The target is a bacterial Activator of Hsp90 ATPase homologue 1/2-like C-terminal domain-containing protein.

Target sequence: MTTPFFHGTFTLRRTWAATPQRIFRAWSDPAIKLQWFTGPMTDWTLTRHTLDFRVGGTELVTGRFNTSGMVPRFEARFHLIEPDQRLVYAYDLHHNDRFHSTTLASLILVPQGDKTEVAYTEQIVFFDGQDGTESRRHGTALQYDALDTLLHNGAIG

Starting nanobody, numbered sequentially along the chain: QVQLVETGGGLVQPGGSLRLSCTASGFTFNDYYMRWVRQAPGKGLEWLSGIFPGSDGTTYADSVKGRFTISRDNAKNTLYLQMNSLQPDDTAVYFCAAGRPRFLGILDDDLGFQYWGQGTQVTVSS

A model of the two together, with the target as the first chain:
């Protein structure tokens, strides 16, 4: 008997007082991405982050949740990089050894005067048949809140 | 001391309604993902509903979708479950639980929740 898939999608939108160049650098610079993408979430210990930011390059994030001991593994491959404008990547998520979901993600930056409009969209297939869309959207929104803080306090040059 | 205290349980006739409350103390309520779980006699724990820290996202198990509504009042450190159209097989002890949001919103059903209440009994019978 085969567990059915569940498909979900969401878009996050932000308008930030920062240039497209400063915002895009948050994805491209490993030291900056580490600060917001693995964020201020205190329930886990990060064990590895690697980032090869180029078309065909990869990103790996893994760690261990302190309370449960579960080991999430995020593995991405970059498909489209248009500097300061658009980014497309796909990523797999494992819970321990269980292949949980695969996602296609896109980021679009549009300058609007002294601000930038940001649209981040995910299209997800969940292999366990559960609708995890709202949970993923919320967790992603927390990452974007952390990035907002970095942009506001000038930590990204 | 962390506490989660459930109230609002009781005896109700089939088709009736109840509103459960869960009052939290000893931690920053606004930062926590909150969940309702029940345990029917002789059964394991069944996840029912969850609500994210910002009150901006809710989840429901298929068994209660459309009948139960989760909500929270962050100013009062209180989680709610409005239960409508109750049937005898909704009879259970109802617990609230709290856990912090995780990387990419990852949830699992086992050990992600640090704090649990002691439960409140709901009985649905004629």

All the structures and binding effects that follow are computed, not measured.

What does Arg100→Lys do in the binder's CDR3 loop? Predicted binding is about the same. Arginine hydrogen-bonds to the target's Thr42, whereas lysine only grazes it, which suggests that this bond is worth little. The starting design remains the running best.

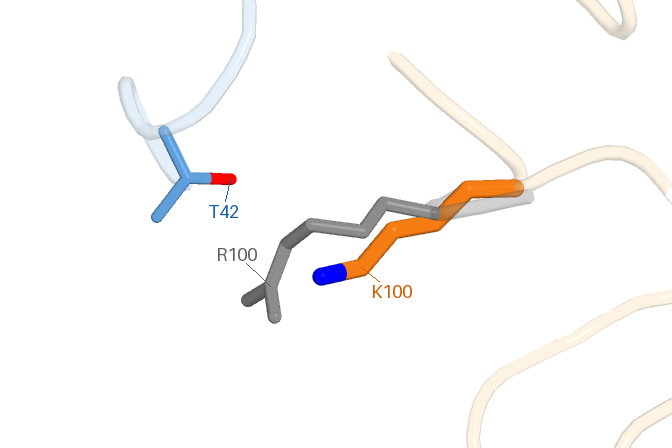
Arg100→Lys beside target Thr42, with the old side chain in gray, the new one in orange and the target in blue. Here and below, any dashes link polar atoms that lie close in one sampled model; the discussion ignores those that don't recur across predictions.

And next door, with Pro101→Leu? This mutant is superior by the score and becomes the running best. Leucine rests against the target's His138, as proline does. Elsewhere, binder Asp56 gains a hydrogen bond to His138, and binder Arg102 and Phe103 gain packing against target Asp43 and Pro72 respectively, while binder Leu111 leaves target Ser68. Removing proline's rigid ring may let the loop settle more comfortably.

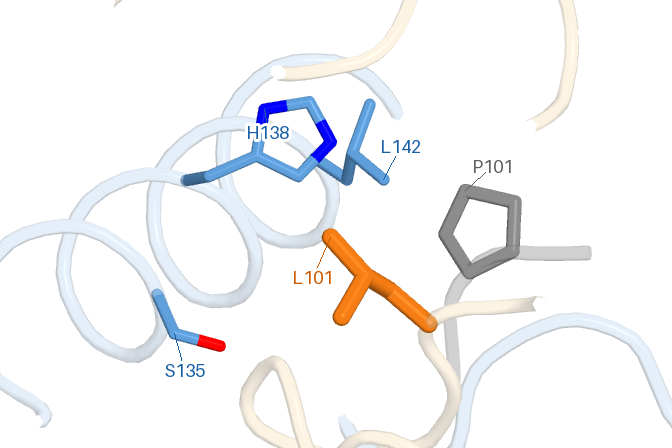
Pro101→Leu with target Ser135, His138 and Leu142.

What happens with two swaps at once, Asp56→Ser/Phe103→Ile? Predicted binding is far weaker, and no reliable pose emerges. In the running best, Asp56 of CDR2 forms a salt bridge with target Arg137, while Phe103 nestles among target Phe37, Trp44, Val61, Phe65 and Phe74. Isoleucine may fill that aromatic pocket poorly, but the paired swaps cannot be judged separately.

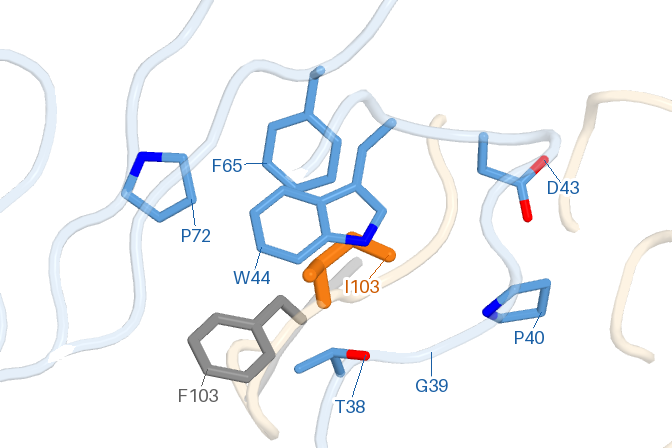
Phe103→Ile with target residues including Trp44, Phe65 and Pro72.

How does Leu101→Tyr fare? It is far inferior by the score. Leucine lies against His138 on a target helix, but with tyrosine the binder cannot be placed with confidence. Perhaps the long, rigid side chain needs more room than the helix allows.

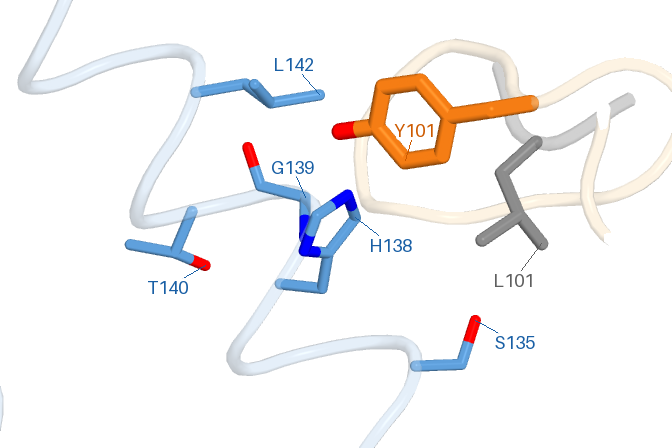
Leu101→Tyr with target residues including His138, Gly139 and Leu142.

Suppose the tyrosine goes one place earlier, as Arg100→Tyr? Predicted binding is weaker. In the running best, Arg100 forms a salt bridge with the target's Asp43; tyrosine touches that acid but offers no opposite charge. Binder Asp56 also loses hydrogen bonds to target Arg137 and His138, so the cost may be spread across both loops.

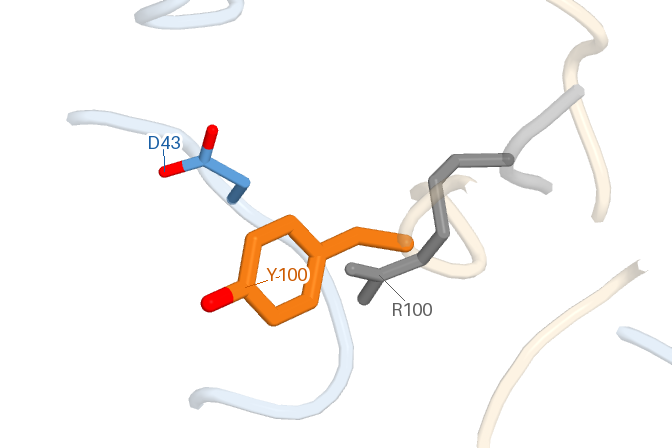
Arg100→Tyr beside target Asp43.

What about Phe103→Ser on its own? The mutant is far inferior by the score, with no dependable model of the complex. A small polar side chain replaces a ring surrounded by the target's Phe37, Trp44, Phe74 and their neighbors. Since nothing else is swapped, we can reasonably infer that this pocket needs hydrophobic bulk.

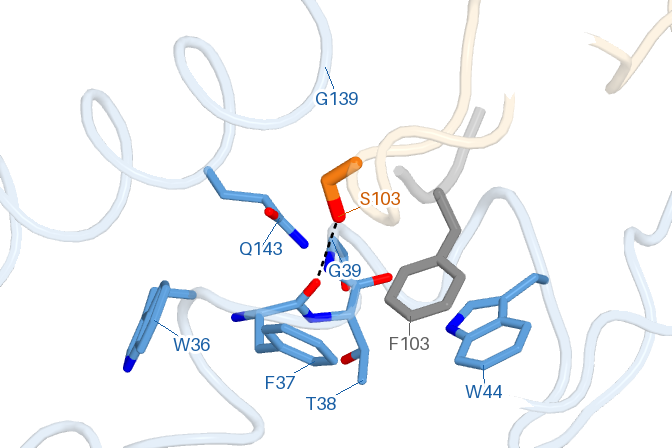
Phe103→Ser with target residues including Phe37, Thr38 and Trp44.

Farther along CDR3, what comes of Ile106→Thr/Asp110→Ser? Predicted binding is much weaker. Isoleucine contacts the target's Phe65, Pro72, Leu93 and His95. Threonine keeps Phe65, reaches target Met70 and hydrogen-bonds to His95, but gives up Pro72 and Leu93. Binder residue 110 touches target Ser68 either way. Lost hydrophobic packing is a plausible cause, although removing the charge at 110 could also matter.

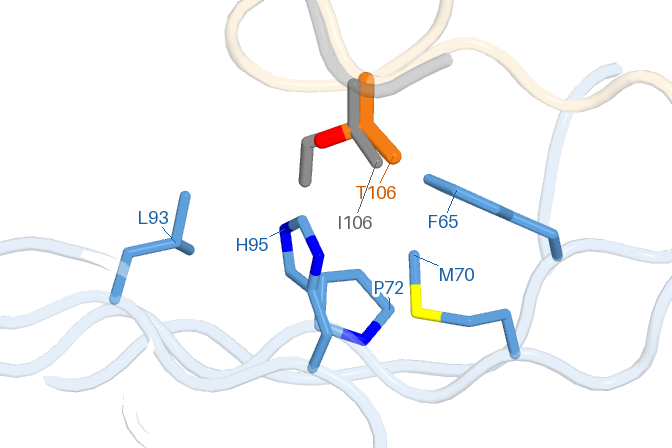
Ile106→Thr among target Phe65, Met70, Pro72, Leu93 and His95.

Back in CDR2, what does Gly57→Ser do? Predicted binding is stronger, and the swap joins Leu101 in the running best. Glycine has no lasting contact with the target, whereas serine touches target Glu134 and hydrogen-bonds to it. A small hydroxyl suits an acidic neighbor, and the gain apparently outweighs binder Asp56 losing its salt bridge and hydrogen bonds at target Arg137 and His138.

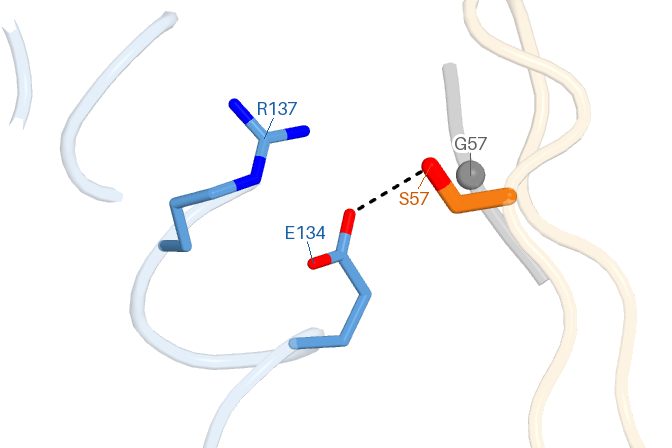
Gly57→Ser with target Glu134 and Arg137.

How does Arg100→Lys behave in this background? The mutant is level by the score and is not kept. Here neither arginine nor lysine holds on to the target consistently, so exchanging one positive side chain for another probably changes little.

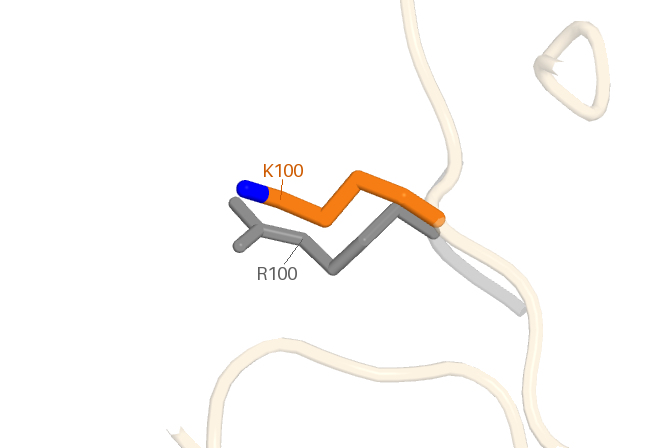
Arg100→Lys, with no target residue near enough to draw.

What if a side chain gives way to its isomer, as in Leu111→Ile? Predicted binding is weaker. Neither version of this CDR3 residue stays in touch with the target, so direct contacts do not explain the result. Binder Asp108 does lose its hydrogen bond to the backbone of target Ser68, hinting at a shift in loop shape.

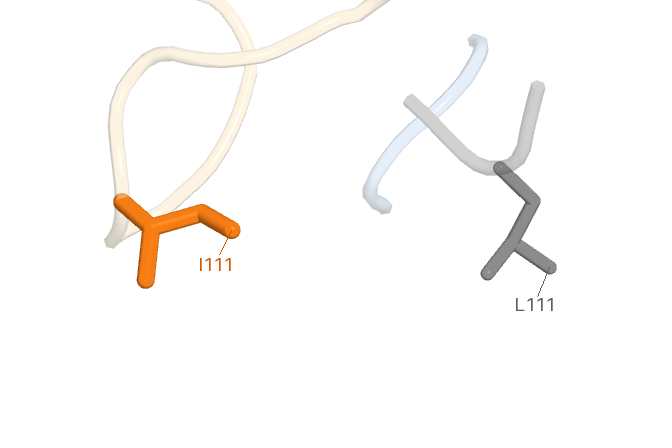
Leu111→Ile, with the old binder laid onto the new pose and no target residue near enough to draw.

What follows from reversing a charge with Arg102→Asp? This mutant is far inferior by the score. Arginine's salt bridge with the target's Asp43 is replaced by two negative charges close together. Aspartate finds hydrogen bonds to target Thr42 and the nearby backbone, but binder Phe103 and Ile106 both lose some packing. Charge repulsion is the likely culprit.

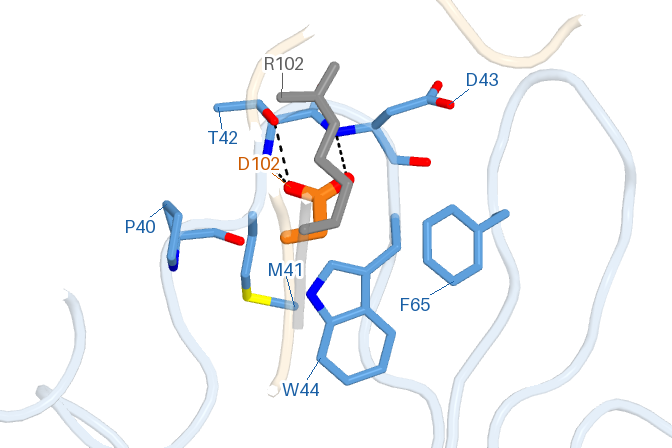
Arg102→Asp with target residues including Thr42, Asp43, Trp44 and Phe65.

How about Arg102→Val/Leu104→Phe? Predicted binding is far weaker, and the pose is uncertain. The pair removes arginine's bridge to target Asp43 and puts a ring where leucine fits against target Leu93 and Arg136. Crowding at 104 is possible, but this mutant alone cannot tell us which swap is responsible.

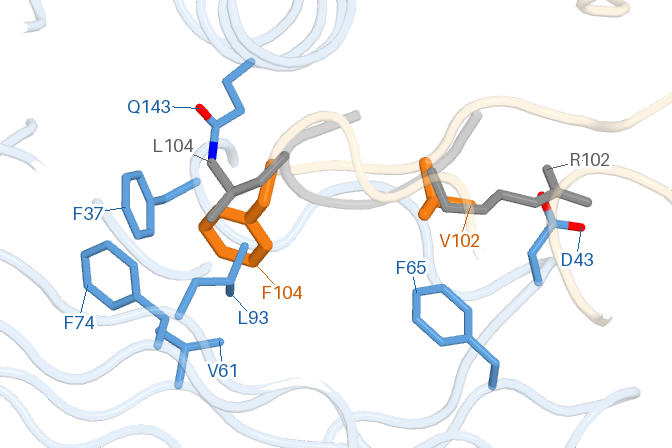
Arg102→Val/Leu104→Phe with target residues including Asp43, Phe65 and Leu93.

What does Phe52→Ile do in CDR2? It leaves the design far inferior by the score. Both side chains touch the target's Glu134, Ser135 and His138, so the list of partners explains little. Binder Trp47 gains contacts with target Gln130 and Asp131, while binder Asp108 loses its bond to target Ser68. Without the flat ring against the helix, the binder may sit differently.

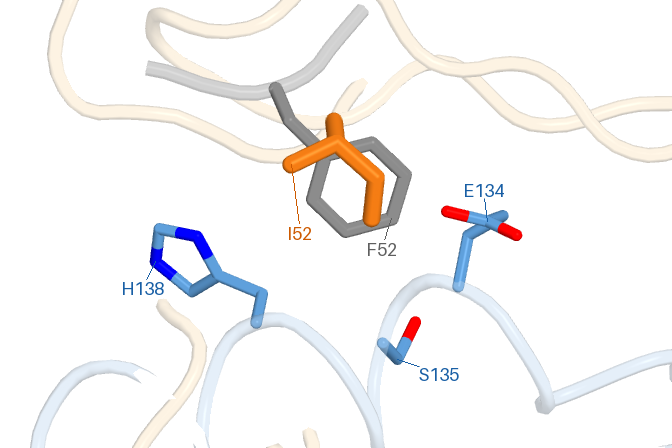
Phe52→Ile against target Glu134, Ser135 and His138.

And one swap in each of these loops, Ser55→Thr/Arg102→Asn? Predicted binding is much weaker, with no trustworthy pose to inspect. Ser55 only brushes the target's Glu134 and Arg137, whereas Arg102 pairs with target Asp43 and leans on Phe65. Asparagine, neither positive nor hydrophobic, may serve both partners poorly, though threonine could share the blame.

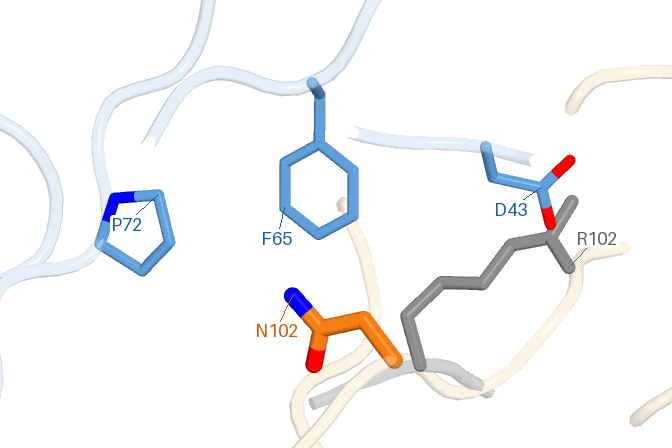
Arg102→Asn with target Asp43, Phe65 and Pro72.

What do we get from Arg102→Val/Phe103→Trp? The mutant is superior by the score and becomes the running best. Tryptophan keeps most of phenylalanine's pocket contacts and adds a hydrogen bond to the backbone of target Phe37. Valine sits against target Asp43, Trp44 and Phe65, while binder Arg100 takes over the salt bridge to Asp43. These gains seem to outweigh losses such as binder Ile106 leaving target Pro72 and Leu93. Neither swap earns the credit alone, but valine's acceptance here casts suspicion on Leu104→Phe in the earlier pair.

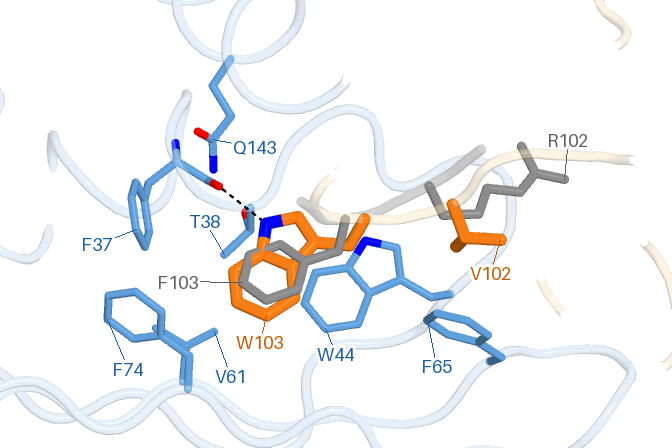
Arg102→Val/Phe103→Trp with target residues including Phe37, Trp44, Phe65 and Phe74.

The best design overall carries Gly57→Ser/Pro101→Leu/Arg102→Val/Phe103→Trp. Its predicted binding is far stronger than the starting nanobody's, and its interface is modelled with confidence.

Final sequence: QVQLVETGGGLVQPGGSLRLSCTASGFTFNDYYMRWVRQAPGKGLEWLSGIFPGSDSTTYADSVKGRFTISRDNAKNTLYLQMNSLQPDDTAVYFCAAGRLVWLGILDDDLGFQYWGQGTQVTVSS

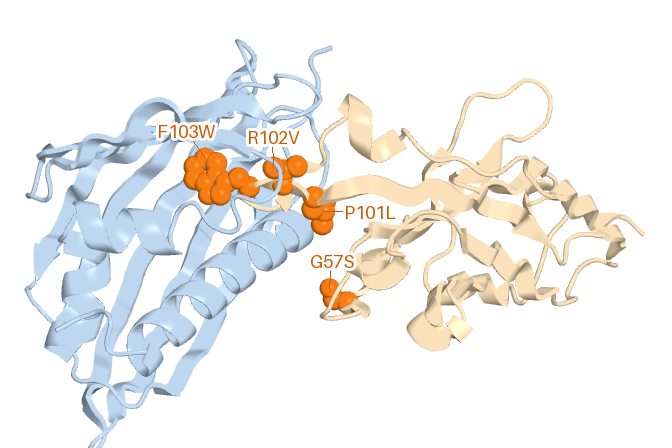
The whole final complex, with the target in pale blue, the binder in pale orange and side chains that differ from the start as orange spheres.

So what does this target want from a binder? The predictions favor a large aromatic residue at binder position 103, filling the pocket lined by target Phe37, Trp44, Val61 and Phe74. They favor keeping the aliphatic Leu104 and Ile106 nearby, although the evidence for both comes from paired swaps. Binder position 102 takes arginine, or valine alongside Trp103, with an arginine at 100 or 102 available to pair with target Asp43. Along the target helix bearing Glu134 and His138, the preferred binder residues are an aromatic Phe52, a hydrogen-bonding Ser57 and a medium-sized, nonpolar Leu101.

The predictions disfavor an acid at binder position 102, a small polar residue at 103, tyrosine at 100 or 101, and isoleucine at 52 or even at 111, which has no lasting target contact. New hydrogen bonds appear to pay off when the hydrophobic center of the interface stays well filled and like charges stay apart.